User: The site on this Eubacteriales protein, a Filamentation induced by cAMP (Fic)-like C-terminal domain-containing protein, mixes greasy leucines with charged side chains and loop backbone. How does a minibinder satisfy such varied chemistry?

Target: MVAGDQAPPQAPPAAESEEEQQRIRKILEFCITPKSRQEIQAFIEIKDAKHFRLRILNPLIKGGLLKLTIPDKPTSPNQRYFS

Starting binder: SLARAARRLFRFLYEDLGGDRLVAQAVPNIFADPALESFGERVFRNLKERYSPRASRRIRRMYRRIKRARAAQ

Computed backbone of the complex, before any changes:
């Protein structure tokens, strides 16, 4: 039992997965036109920049769901991301 | 069924191609939603650039099966 005081337990992993997938869809729709890293992070309201980069942005790039506008300079301050 | 077709693509992306779990879940969901047809085609185009021609052909076949299944519901 996760907590004795809470009437419903936390939702099962499928509900968490659904929320994660809604976030991914929003990012991909937002990035139809190229966006900066900061714009994407602000759009989905993720406070932790390292978490956003490592757990959300990088997987989308490595998975081929986002592309770079400047692929030969991955750390460019002018880098933008598009679906 | 639509669910079966989507699960087959997920397993291919995650288990066979070793992709990230969140990405492997996102692609079938996008392909299954008729309101996202233009997004789905762009996603496929990006995947085609990332994976081998053989893997890309298999992804396209599964995408077509998902489209057929969603049209039948």
């Amino acid at each position: 039992m996760v907590a004795g005081d809470q009437a419903p337990p936390q939702a099962p992993p499928a509900a968490e997965s659904e929320e994660e997938q809604q976030r991914i869809r929003k990012i991909l729709e937002f990035c139809i036109t190229p966006k900066s890293r900061q714009e994407i992070q602000a759009f989905i309201e993720i406070k932790d920049a390292k978490h956003f980069r490592l757990r959300i942005l990088n997987p989308l790039i490595k998975g081929g769901l986002l592309k770079l506008t400047i692929p030969d300079k991955p750390t460019s301050p002018n880098q933008r991301y598009f679906s | 069924s639509l669910a079966r077709a989507a699960r087959r693509l997920f397993r291919f992306l995650y288990e066979d191609l070793g992709g990230d779990r969140l990405v492997a879940q996102a692609v079938p969901n996008i392909f299954a939603d008729p309101a996202l047809e233009s997004f789905g085609e762009r996603v496929f185009r990006n995947l085609k650039e990332r994976y081998s021609p053989r893997a890309s052909r298999r992804i396209r076949r599964m995408y077509r099966r998902i489209k057929r299944a969603r049209a039948a519901q």

Model: We can compare each design with its parent, the best design so far. All structures and binding outcomes here are computer predictions, not measurements.

User: What happens with binder Asn46 to Ser?

Model: It is predicted to weaken binding greatly. Asn46, in helix 3, rests against target Lys67. Serine may be too short for that, but this design has no reliable placement to confirm it.

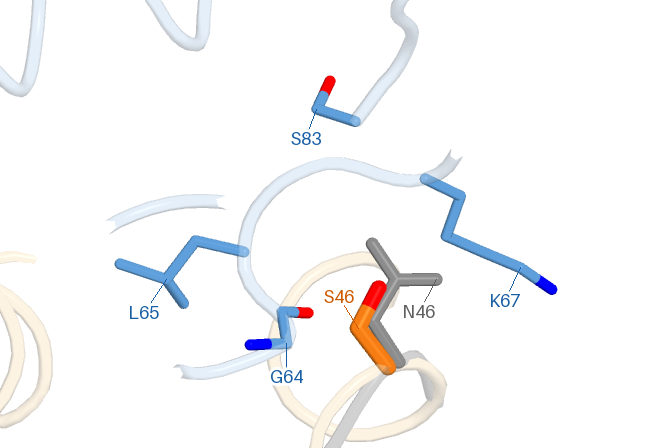
Asn46 to Ser, overlaid on the parent's pose, with the old side chain gray, the new one orange, and target residues including Gly64 and Lys67 blue. Dashes in these pictures mark polar contacts in a single prediction; the text goes by what most predictions agree on, which may be fewer bonds.

User: And Phe39 to Arg?

Model: This change is predicted to strengthen binding and is carried forward. In helix 3, phenylalanine makes no lasting target contact, whereas arginine lies against target Leu28 and hydrogen-bonds to Ser83. Its greasy stem and polar tip probably suit that mixed surface.

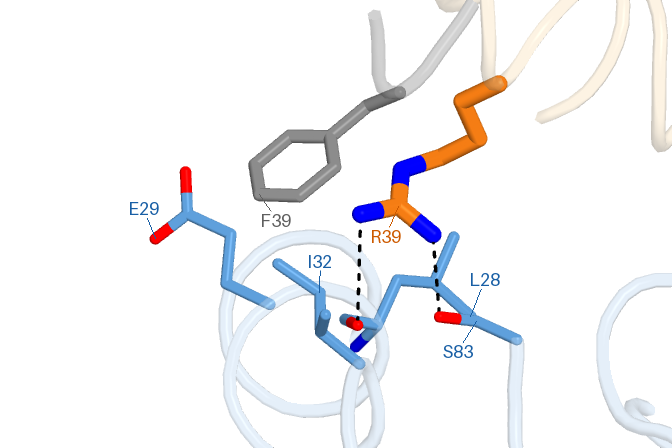
Phe39 to Arg, with target Leu28, Glu29, Ile32 and Ser83.

User: What about Asn29 to Glu, in helix 2?

Model: Binding is predicted to weaken sharply. A hydrogen bond to target Gln21 gives way to a salt bridge with target Arg25. The charge pair apparently cannot make up for the neutral amide.

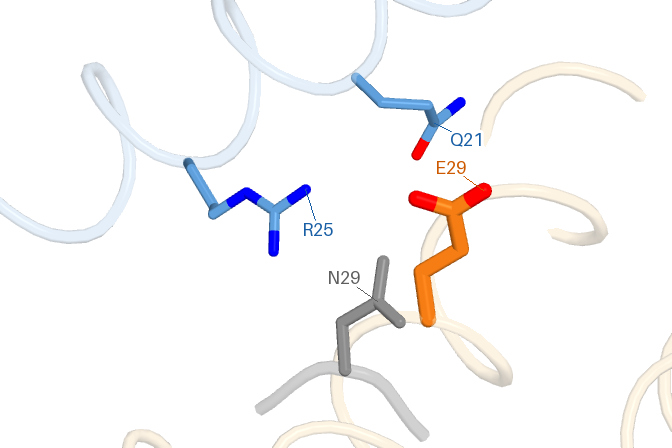
Asn29 to Glu, with target Gln21 and Arg25.

User: And Asn29 to Ser?

Model: That is predicted to weaken binding, though less severely. Serine also trades target Gln21 for Arg25, through a hydrogen bond. In this parent, Gln21 seems the preferable partner.

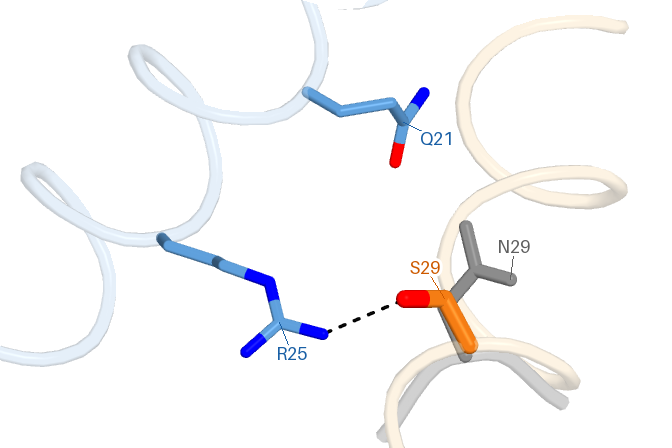
Asn29 to Ser, beside target Gln21 and Arg25.

User: What does Gly19 to Met do?

Model: It is predicted to strengthen binding, so this design becomes the parent. The loop glycine has no stable contact, while methionine reaches target Gly63, plausibly covering exposed backbone. Binder Leu47 also meets target Gly64, and binder Tyr51 replaces Arg50 in hydrogen-bonding to the target's Lys62 backbone. Binder Val23 loses contact with Gly63.

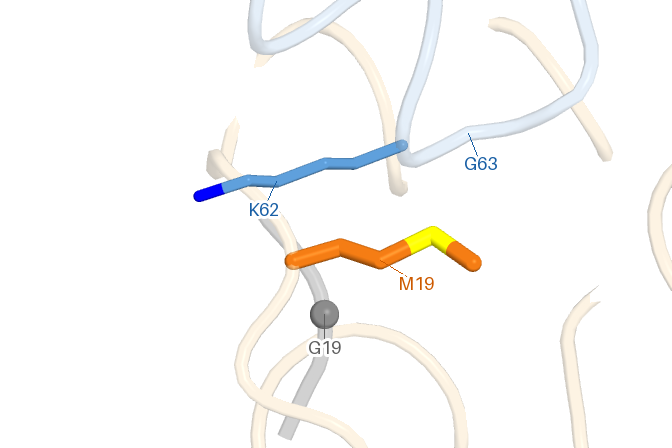
Gly19 to Met, with target Lys62 and Gly63.

User: How does Gln25 to Asn fare?

Model: A large weakening of binding is predicted. Gln25, in helix 2, leans on target Gln21, which asparagine only grazes. The amide remains but is one carbon closer to the backbone, suggesting that reach matters.

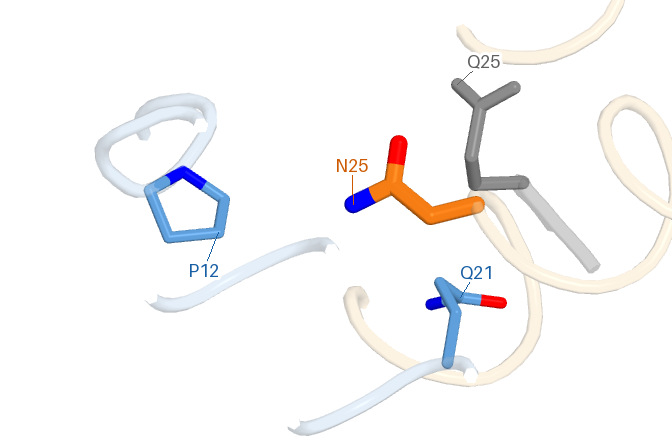
Gln25 to Asn, with target Pro12 and Gln21.

User: And Val23 to Arg?

Model: It is predicted to weaken binding drastically. This helix 2 valine nestles against target Pro59 and Leu60. A long, charged side chain probably fits that nonpolar patch poorly, although the resulting pose is too uncertain to interpret.

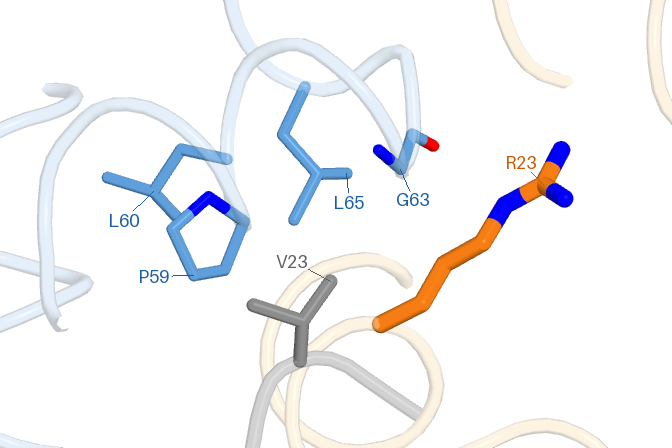
Val23 to Arg, with target Pro59, Leu60 and Leu65.

User: What about Asn46 to Tyr?

Model: Predicted binding weakens markedly. In this parent, asparagine hydrogen-bonds to the target's Gly64 backbone and touches Lys67. Tyrosine instead bonds to the Lys62 backbone and lies along Lys62 through Gly64, while binder Met19 and Leu47 lose target Gly63. The ring may displace useful neighbors as well as abandoning Lys67.

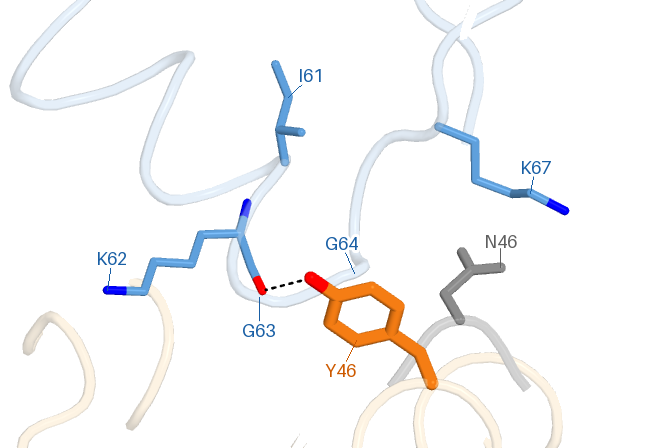
Asn46 to Tyr, with target Lys62, Gly63, Gly64 and Lys67.

User: And Ile30 to Ser, in helix 2?

Model: This is predicted to weaken binding greatly. Isoleucine only brushes target Arg25, Leu28 and Leu65, and serine only Leu28, so direct contacts explain little. Binder Met19, Leu47 and Tyr51 each lose a contact, hinting that isoleucine's bulk helps position the binder.

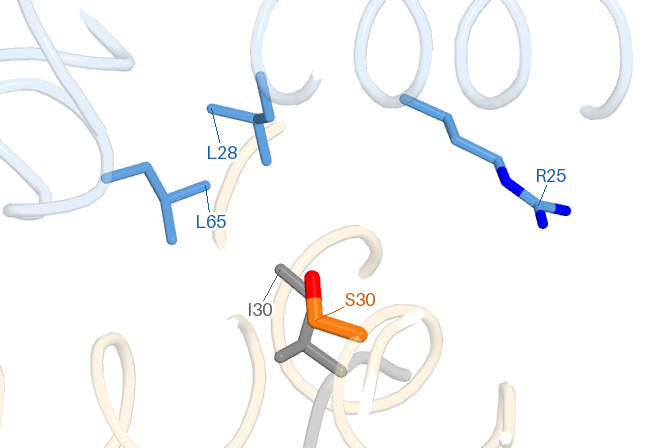
Ile30 to Ser, with target Arg25, Leu28 and Leu65.

User: What does Arg50 to His do?

Model: Binding is predicted to strengthen, and the change is kept. Arginine, in helix 3, simply rests on target Lys62, whereas histidine hydrogen-bonds to that residue's backbone and sits against Gly64. A compact polar ring seems to match this stretch of backbone.

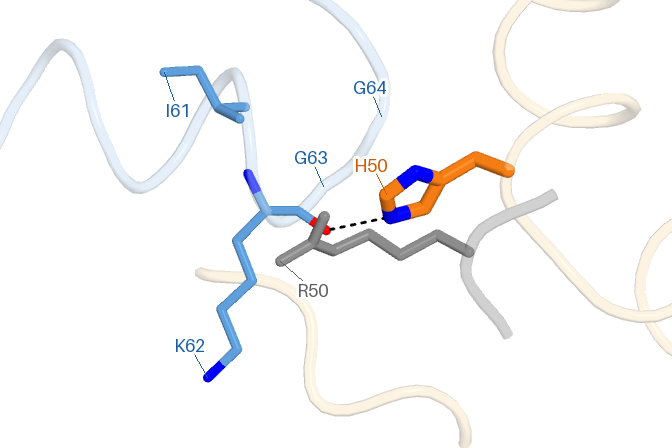
Arg50 to His, with target Ile61 through Gly64.

User: How does Asn29 to Ser fare in this parent?

Model: Predicted binding is about the same, so Asn29 stays. Serine again swaps target Gln21 for Arg25, but now bonds through its backbone too, and binder Asp33 and Leu36 also engage that arginine. These additions may offset the loss, so a change's effect can depend on its parent.

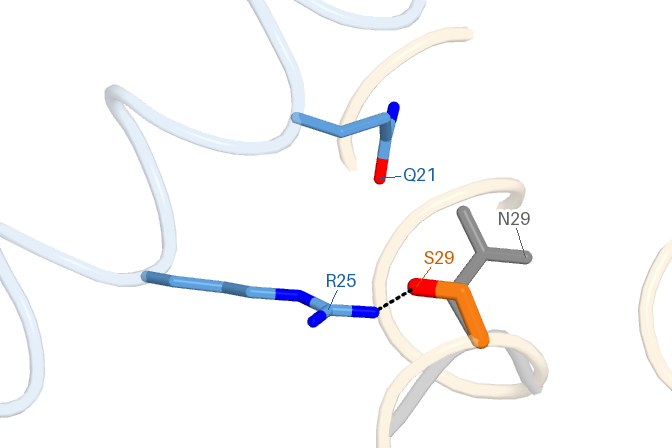
Asn29 to Ser, shown with target Gln21 and Arg25.

User: And Asn46 to Arg?

Model: It leaves predicted binding essentially level, and the parent stands. Arginine keeps the contact with target Lys67 and adds a hydrogen bond to the Ser83 backbone, without evident benefit. Retaining Lys67 may be why it is tolerated.

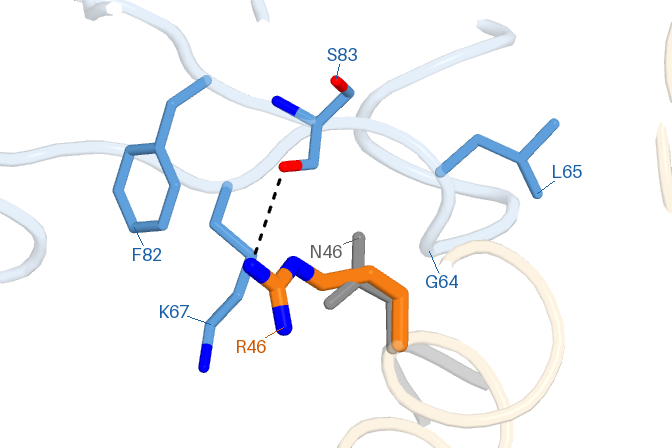
Asn46 to Arg, with target Lys67, Phe82 and Ser83.

User: What about Asp20 to Leu?

Model: The change is predicted to weaken binding substantially. Either loop residue touches target Pro59, but with leucine, binder Val23 loses target Leu60 and Leu65, and binder Leu22 loses its backbone hydrogen bond to target Gln21. Aspartate often caps the start of a helix and may help seat helix 2.

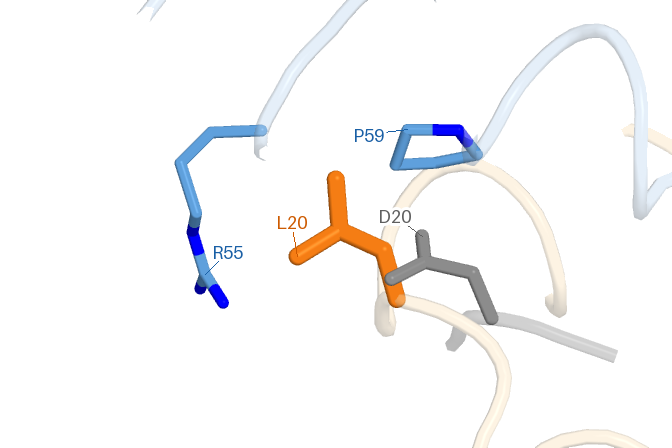
Asp20 to Leu, with target Arg55 and Pro59.

User: And Leu22 to Tyr?

Model: Little difference in binding is predicted, so leucine remains. Both helix 2 residues contact target Glu20 and bond to Gln21 through their own backbone. Tyrosine also reaches target Ser17, which apparently adds little.

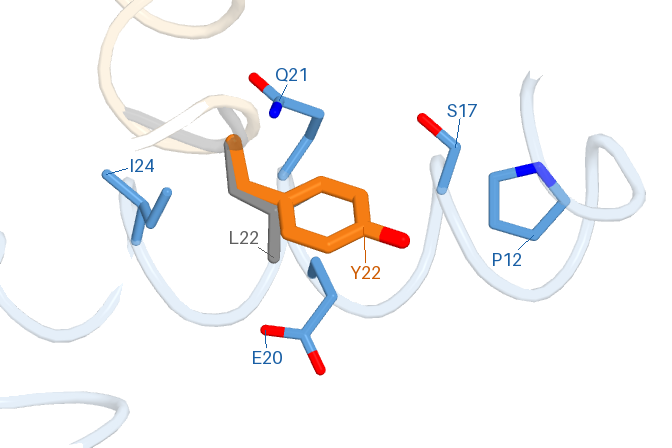
Leu22 to Tyr, with the parent overlaid on the new pose near target Ser17, Glu20 and Gln21.

User: What happens with Val23 to Tyr?

Model: Binding is predicted to weaken severely. Valine fits against target Pro59, Leu60 and Leu65, while the tyrosine design cannot be placed with confidence. As tyrosine is uncharged, excess size may be the problem it shares with arginine.

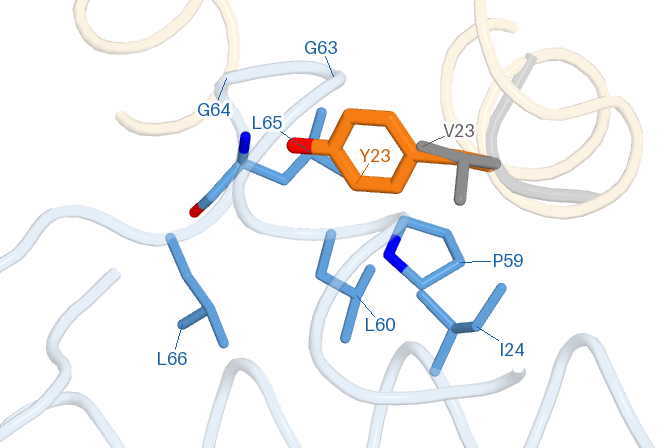
Val23 to Tyr, overlaid on the parent's pose near target Pro59, Leu60 and Leu65.

User: And Gln25 to Arg?

Model: Predicted binding holds steady, and the parent keeps glutamine. Arginine lies against target Gln21 just as glutamine does, supporting the idea that length matters more here than charge.

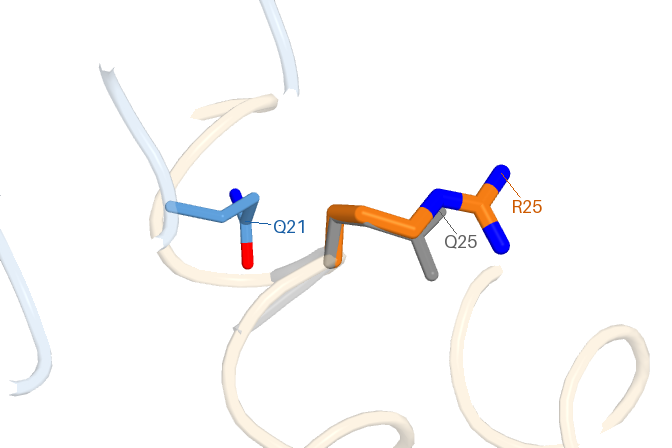
Binder Gln25 to Arg, with target Gln21.

User: What about Arg42 to Asn?

Model: Binding is predicted to stay much the same, so the change is not kept. Arginine, in helix 3, hydrogen-bonds to the target's Ser83 backbone, while asparagine scarcely reaches that residue. A new hydrogen bond from binder Asn46 to target Lys67 may compensate.

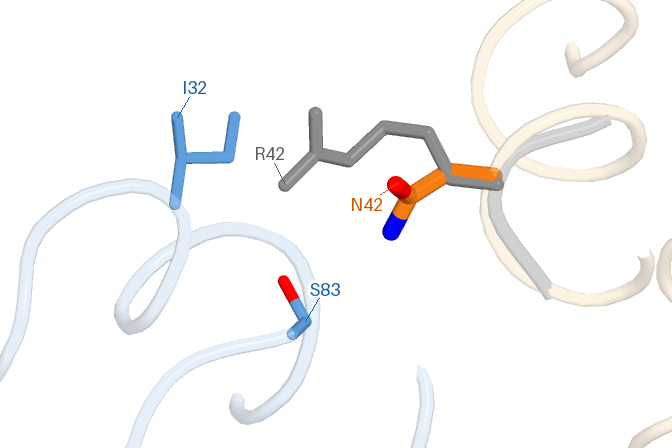
Arg42 to Asn, with target Ile32 and Ser83.

User: Which design is best overall?

Model: The one combining Phe39 to Arg, Gly19 to Met and Arg50 to His. Together they are predicted to strengthen binding greatly over the start, with a confidently modelled interface.

Its sequence: SLARAARRLFRFLYEDLGMDRLVAQAVPNIFADPALESRGERVFRNLKEHYSPRASRRIRRMYRRIKRARAAQ

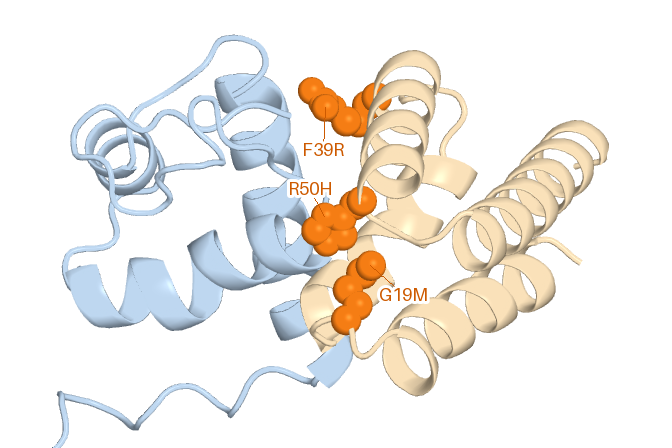
The whole complex, with the target pale blue, the binder pale orange and the changed side chains as orange spheres.

User: So what does this target want from a binder?

Model: The predictions favor a small hydrophobic residue at binder position 23, valine against target Pro59, Leu60 and Leu65, apparently supported by binder Asp20 and Ile30. Target Gln21 is best met by a long side chain at binder position 25 and a neutral polar one at 29, most dependably asparagine.

They also favor covering the target's backbone from Lys62 to Gly64 with binder Met19 and His50, spanning target Leu28, Glu29 and Ser83 with binder Arg39, and meeting target Lys67 with asparagine or arginine at position 46. Binder positions 22 and 42 appear more forgiving.

In the binder, they argue against bulky residues at 23, a shorter side chain at 25, leucine at 20, glutamate at 29, serine at 30, and serine or tyrosine at 46.